# Minibinder edits against a BC1872 family protein

The target was a BC1872 family protein from Siminovitchia sp. FSL W7-1587.

Target sequence: MDLIEIDRLIAEKVMGWEFYEDGESWTTENGDHLFFSACDANEWAPSSDISDAWLVVEKLKNKKTYLNICPEKERCTVDTWYEDDNGYYLPYTSVEAKTAPLAICLAALKSVGVEVESNERKG

Starting binder sequence: PRYLKKEEIAALTLEEYEEYFEEVLRRAEEDPDEEPLRNMTPEQRAEYPENLRRMFEREGPLRRAAQ

A model of the two together, with the target as the first chain:
Amino acid sequence: MDLIEIDRLIAEKVMGWEFYEDGESWTTENGDHLFFSACDANEWAPSSDISDAWLVVEKLKNKKTYLNICPEKERCTVDTWYEDDNGYYLPYTSVEAKTAPLAICLAALKSVGVEVESNERKG
Amino acid sequence: PRYLKKEEIAALTLEEYEEYFEEVLRRAEEDPDEEPLRNMTPEQRAEYPENLRRMFEREGPLRRAAQ
């Protein structure tokens, strides 16, 4: 699974945005966001841009899924915790990736039921 | 309730933390119809015990080494 595919899955499955094929862009609930090729100033690339990934973090927080982001020298681990309607705090998903933006995206996809390829640890 | 709130988890000793994660794992194996497993795909449900062990491995060994 490449980064462009991850970014599209995040926009669709995590953010709930609609793809507008005529313009190759996403329609967001918070305003107009246009996503084009990597040359577009309005490109949204959460798997490689931490500012874009932070929107994913905030979206998950609104869904009561909280991230522990642990950047290390050569990798980043993201563990997620889910808070249920009674306030109980449960361990949920765990991923490792080479960068923080990628780890955030992989954790987010797992949290919404999208299968992602493990890239490092076998457990 | 068998699950804990965030503040309660933060207050656990190392031994209590180990017991808590093992209890969460046991409950996940016994009752897949509860949160968070209810919302998981079959593939995610199969991965959940390993996810718990990885999360525990990051915290448990660090707490053990500090003793």

All structures and effects on binding were computed predictions, not measurements.

## The face along target Tyr88 to Tyr92

Step 1 changed binder Tyr48 to Leu and Arg54 to Ile. Tyr48, in helix 3, had packed against target Pro91 and Tyr92 and hydrogen-bonded to the Pro91 backbone; Arg54 only grazed the target. Upon these edits, the complex was predicted to form less readily. No reliable binding arrangement emerged, perhaps because leucine cannot supply that hydrogen bond.

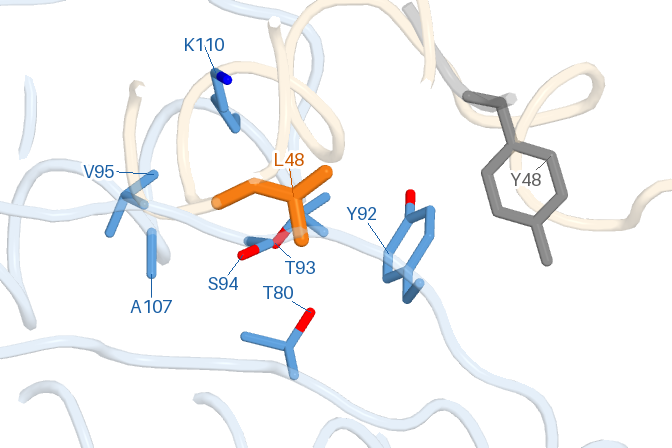
Tyr48 to Leu, overlaid on the earlier pose near target Tyr92, Thr93 and Lys110, with the old side chain gray, the new one orange and target residues blue. Here and below, any dashes link polar atoms that lie close in one sampled model; only those that persist from model to model count as bonds in the text.

Step 2 changed binder Pro1 to Tyr, Tyr20 to Met and Glu43 to Asn. Pro1 had touched target Tyr88, Tyr20 in helix 2 had hydrogen-bonded to the target's Tyr89 backbone, and Glu43 lay near the like-charged target Glu115. The variant was dropped as a weaker predicted binder. Its placement was uncertain; losing the Tyr20 hydroxyl may have outweighed any relief of repulsion.

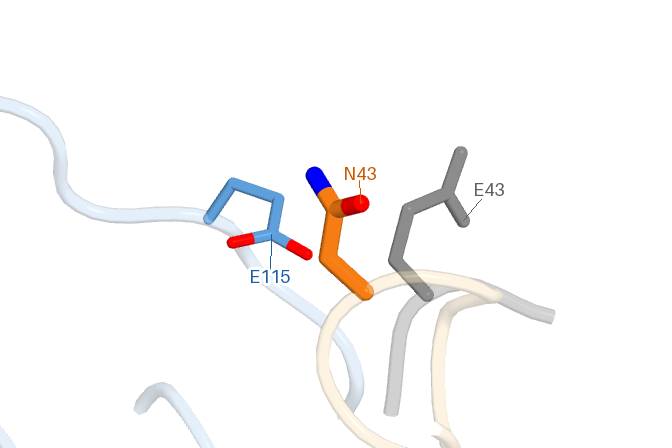
Glu43 to Asn, with target Glu115.

Step 3 changed Leu4 to Ile and Met40 to Val, both in binder loops. Leu4 had formed a backbone hydrogen bond with target Tyr89, and Met40 had rested on target Tyr92. Relative to the working design, the pair was likely detrimental to binding. The model found no dependable pose. Valine may have been too short to reach Tyr92.

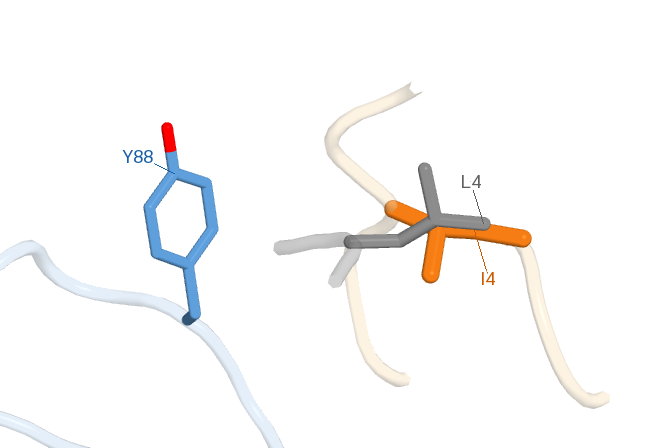
Leu4 to Ile, overlaid on the earlier pose beside target Tyr88.

## The patch around target Trp81

Step 4 changed binder Lys6 to Pro, Arg54 to Asn and Met55 to Phe. Lys6, in helix 1, had lain against target Tyr89, and Arg54 was peripheral. Met55, in helix 3, had covered target Asp79, Trp81, Pro91 and Ser94. Adding these edits was expected to weaken binding. The pose became unreliable, possibly because a rigid ring fitted poorly where flexible methionine had sat.

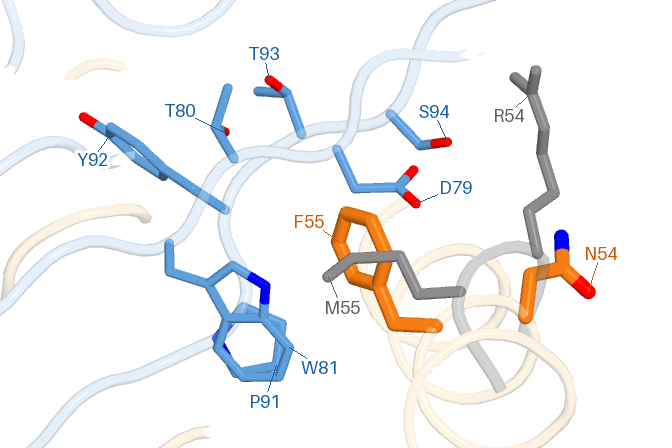
Met55 to Phe and Arg54 to Asn, with target Asp79, Trp81, Pro91 and Ser94.

Step 5 changed the binder's Lys6 to Met and Met55 to Trp, revisiting the contacts with target Tyr89 and the Trp81 patch. With these edits, the modelled complex formed less readily. Its geometry was unresolved, and crowding by the still larger ring was a plausible cause.

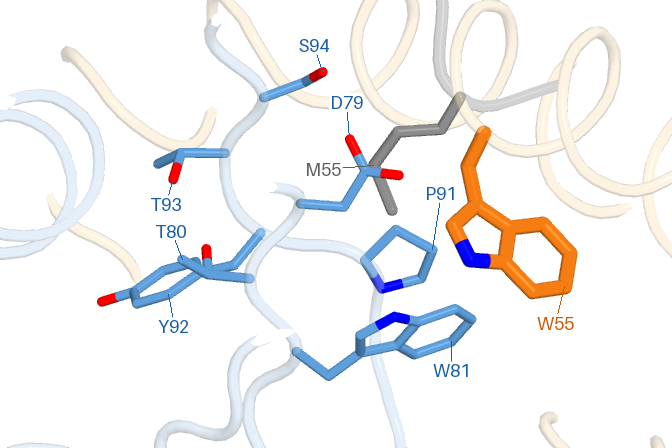
Met55 to Trp, with target Asp79, Trp81 and Pro91.

Step 6 changed binder Leu52 to Phe and Met55 to Glu; both original residues had touched target Pro91. This variant was set aside, with worse predicted binding and no trustworthy pose. Glutamate would bring negative charge to a largely nonpolar patch beside target Asp79, although Phe52 could also have interfered.

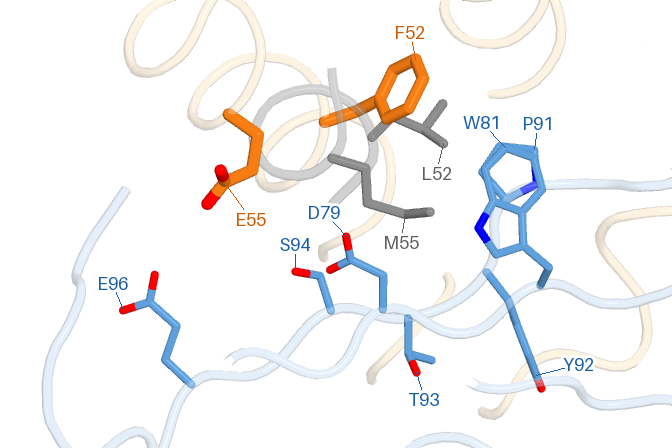
Met55 to Glu and Leu52 to Phe, overlaid on the earlier pose near target Asp79, Trp81 and Pro91.

Step 7 changed binder Phe21 to Met, Glu50 to Leu and Arg54 to Pro. Phe21, in helix 2, had packed against target Trp81 and Pro91, while the other two made little or no contact. The combination was predicted to be detrimental. No clear docking remained. Lost aromatic packing or a proline disrupting helix 3 could each account for this.

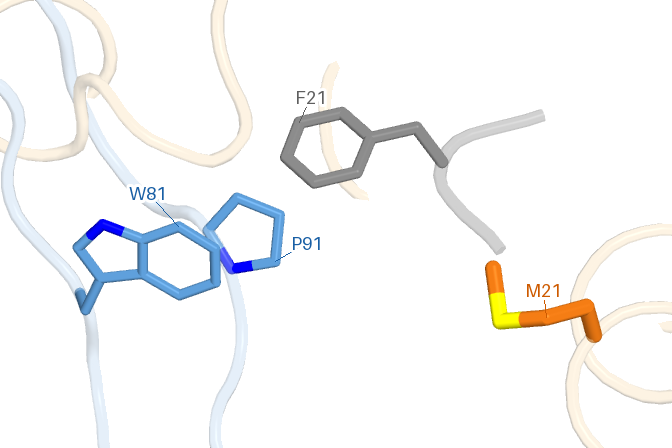
Phe21 to Met, overlaid on the earlier pose beside target Trp81 and Pro91.

## Helix 3 and the binder loops

Step 8 changed binder Lys5 to Glu and Tyr48 to Arg. Lys5 had leaned on target Tyr88, and Tyr48 had engaged target Pro91 and Tyr92. Adding the pair was predicted to loosen binding. The binder could not be placed reliably. Arginine can donate hydrogen bonds, but may have been too long and flexible to replace a ring; the charge reversal at position 5 was another candidate.

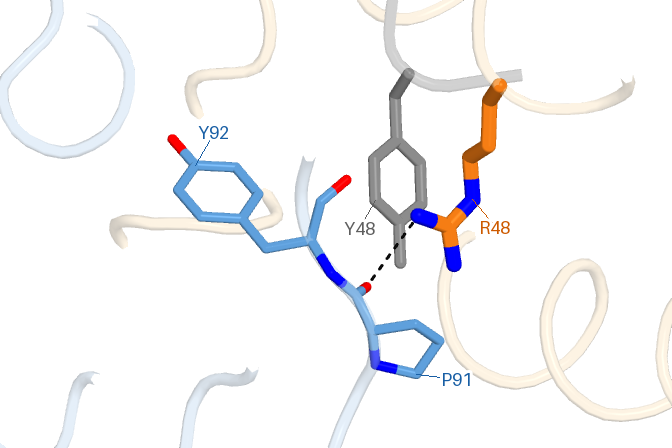
Tyr48 to Arg, with target Pro91 and Tyr92.

Step 9 changed binder Pro1 to Arg, Asn51 to Tyr and Met55 to Tyr. These had contacted the target's Tyr88, Ser94 and Trp81 patch, respectively. Upon these edits, the complex was computed to form less readily, without a settled pose. Two added rings on the binding face of helix 3 probably demanded too much room.

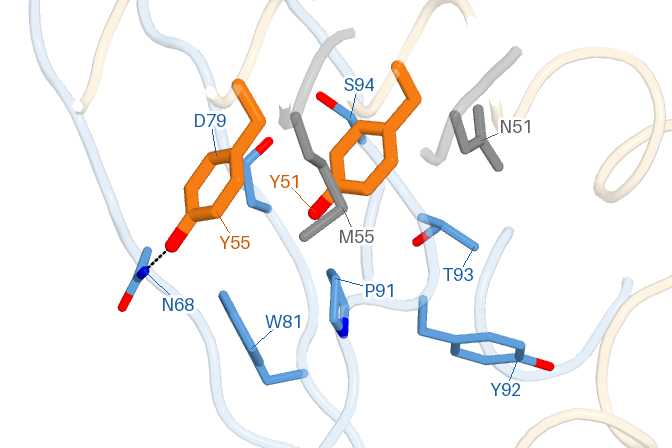
Met55 to Tyr and Asn51 to Tyr, with target Trp81, Pro91 and Ser94.

Step 10 changed binder Pro1 to Arg, Gln44 to Pro and Arg58 to Lys. Pro1 had touched target Tyr88, and Gln44 had hydrogen-bonded to the target's Lys110 backbone. Arg58 had met target Thr77, Asp79 and Ser94, salt-bridging to the aspartate. The variant was discarded for poorer predicted binding. Its pose was doubtful. Proline cannot make glutamine's hydrogen bond, and lysine offers fewer donors than arginine, so both ends of helix 3 may have suffered.

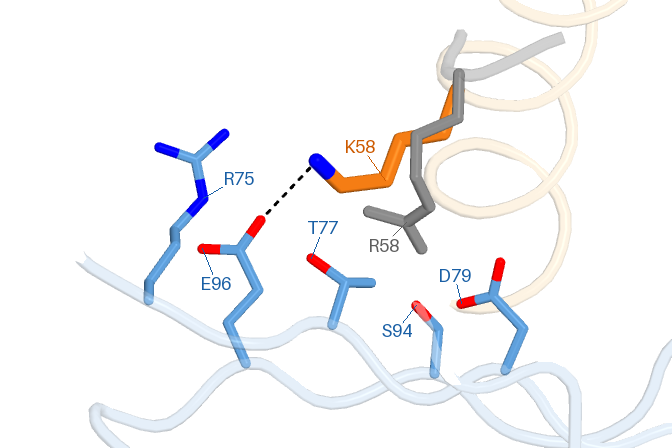
Arg58 to Lys, with target Thr77, Asp79 and Ser94.

Step 11 changed binder Glu35 to Phe and Asn51 to Arg. Glu35, in the central loop, had touched target Tyr82, and Asn51 had touched target Ser94. The pair was likely harmful to binding, and no convincing complex was modelled. Arginine may have been too large, or repelled by nearby target Lys110.

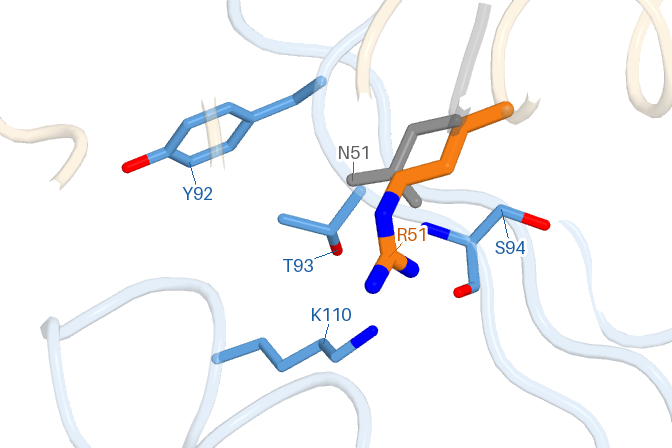
Asn51 to Arg, overlaid on the earlier pose near target Ser94 and Lys110.

Step 12 changed binder Glu35 to Leu, Asn39 to Tyr and Tyr48 to Val. Glu35 had met target Tyr82, Asn39 had no consistent partner, and Tyr48 had bonded to the target's Pro91 backbone. Adding these edits was expected to make binding weaker. The arrangement was again uncertain, consistent with valine lacking both a ring and a hydrogen-bond donor.

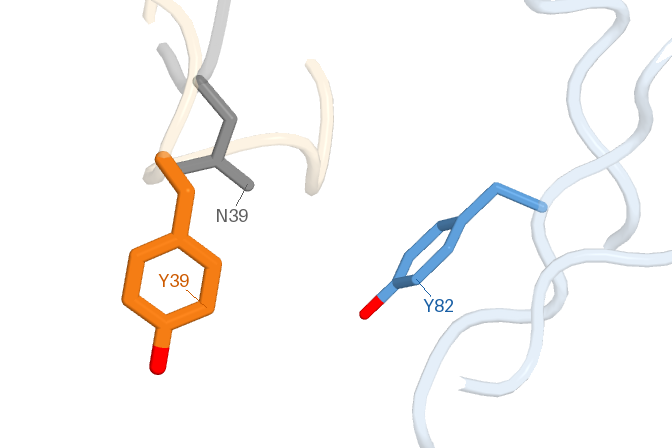
Asn39 to Tyr, with target Tyr82.

Step 13 changed binder Lys5 to Arg and Asn51 to Asp, at the contacts with target Tyr88 and Ser94. Upon these edits, the complex was predicted to form far more readily, and the variant became the working design. Arg5 kept the Tyr88 contact and hydrogen-bonded to the target's Asn86 backbone, while Pro1 lost its own hold on Tyr88. Asp51 packed against target Thr93 and Ser94, hydrogen-bonded to the Ser94 backbone and formed a salt bridge with target Lys110. A short carboxylate appeared to suit both a backbone NH and a neighbouring positive charge, though the edits' contributions were not separated.

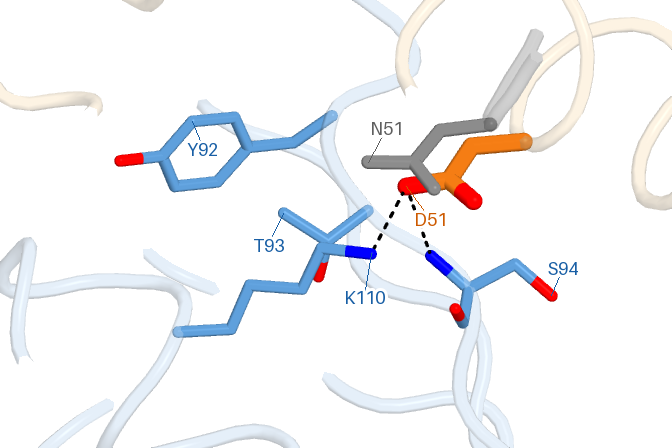
Asn51 to Asp, with target Thr93, Ser94 and Lys110.

## The strand-facing core and its rim

Step 14 changed binder Met55 to Ile and Pro61 to Ala. In the working design, Met55 had touched target Asp79, Trp81 and Pro91, whereas Pro61 had no regular contact. The variant was kept, with better predicted binding. Ile55 retained those partners and added target Thr93 and Ser94; Ala61 remained unengaged. Binder Arg54 also settled against Ser94 as binder Arg58 lost its hydrogen bond there. A compact aliphatic side chain seemed to fit where rings had not, but removing proline may also have steadied helix 3.

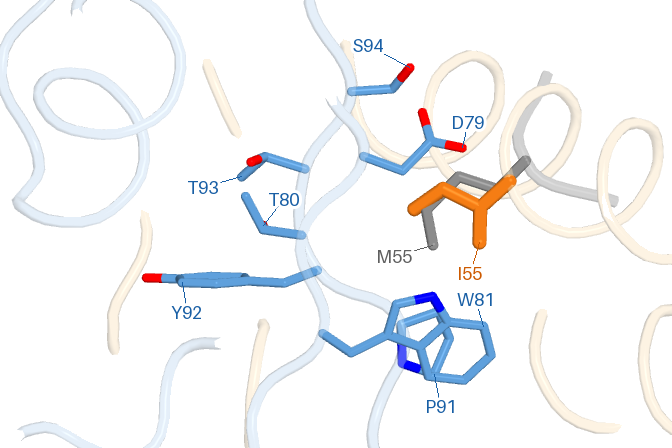
Met55 to Ile, with target Asp79, Trp81, Pro91, Thr93 and Ser94.

Step 15 changed binder Pro1 to Ser, Pro36 to Gly and Tyr48 to His. Pro1 now lacked a steady partner, Pro36 lay on target Leu90 and Tyr92, and Tyr48 retained its Pro91 hydrogen bond. Relative to the working design, the edits were likely beneficial for binding, and all were carried forward. His48 hydrogen-bonded to the backbones of both target Pro91 and Tyr92, and Ser1 touched target Tyr88. Gly36 made only glancing contact, but binder Leu37 now reached Tyr92. The small polar ring may have matched the exposed strand backbone better, although no edit was isolated.

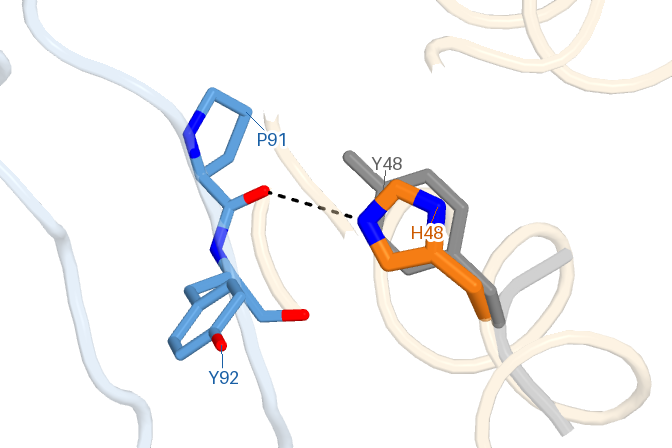
Tyr48 to His, with target Pro91 and Tyr92.

Step 16 changed binder Asn39 to Gly, Gln44 to Glu and Asp51 to Asn. Asn39 had only brushed the target. Gln44 had packed against target Lys110 and Gly113 and hydrogen-bonded to the target's Val114 backbone, while Asp51 held Ser94 and Lys110. Adding these edits was predicted to make binding far weaker, so the working design stood. Asn51 barely reached Ser94, Glu44 kept only its Lys110 packing, and Gly39 skimmed Gly113. Binder Leu37 and Thr41 also lost their contacts. Removing the salt bridge and both backbone hydrogen bonds probably loosened this whole edge.

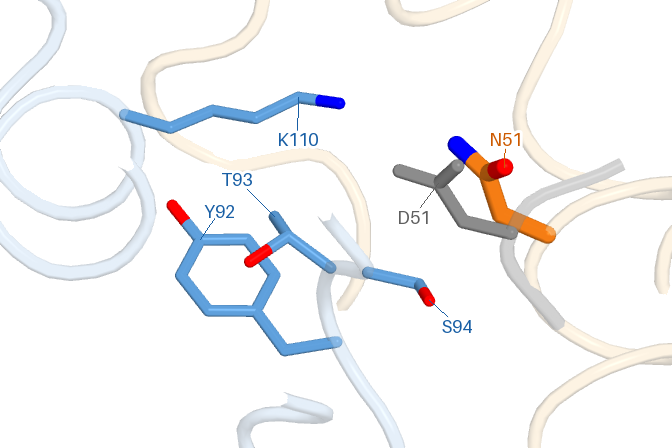
Asp51 to Asn, with target Thr93, Ser94 and Lys110.

## What the target favors

The best design came from step 15. It was predicted to bind far better than the start, with a confidently modelled interface.

Final binder sequence: SRYLRKEEIAALTLEEYEEYFEEVLRRAEEDPDEEGLRNMTPEQRAEHPEDLRRIFEREGALRRAAQ

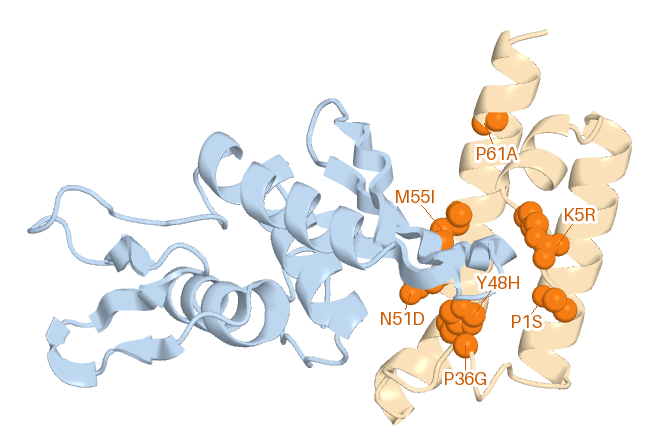
The final complex, with the target pale blue, the binder pale orange and side chains differing from the start as orange spheres.

Because every step combined edits, preferences at single positions remained inferences. The predictions favored a helix 3 carrying Asp51 against target Ser94 and Lys110, a small hydrogen-bonding ring at 48 against the target's Pro91–Tyr92 backbone, and compact, nonpolar Ile55 over target Trp81 and Pro91. Binder Gln44, Glu47 and Arg58 supplied flanking polar contacts, the last two pairing with target Lys110 and Asp79. In the binder's loops, Leu4 bonded to target Tyr89 through its backbone, Arg5 reached target Asn86 and Tyr88, and Leu37 and Met40 covered target Tyr92.

The predictions disfavored variants with aromatic or acidic residues at 55, bulky or neutral residues at 51, aliphatic residues or arginine at 48, or new prolines in the helices.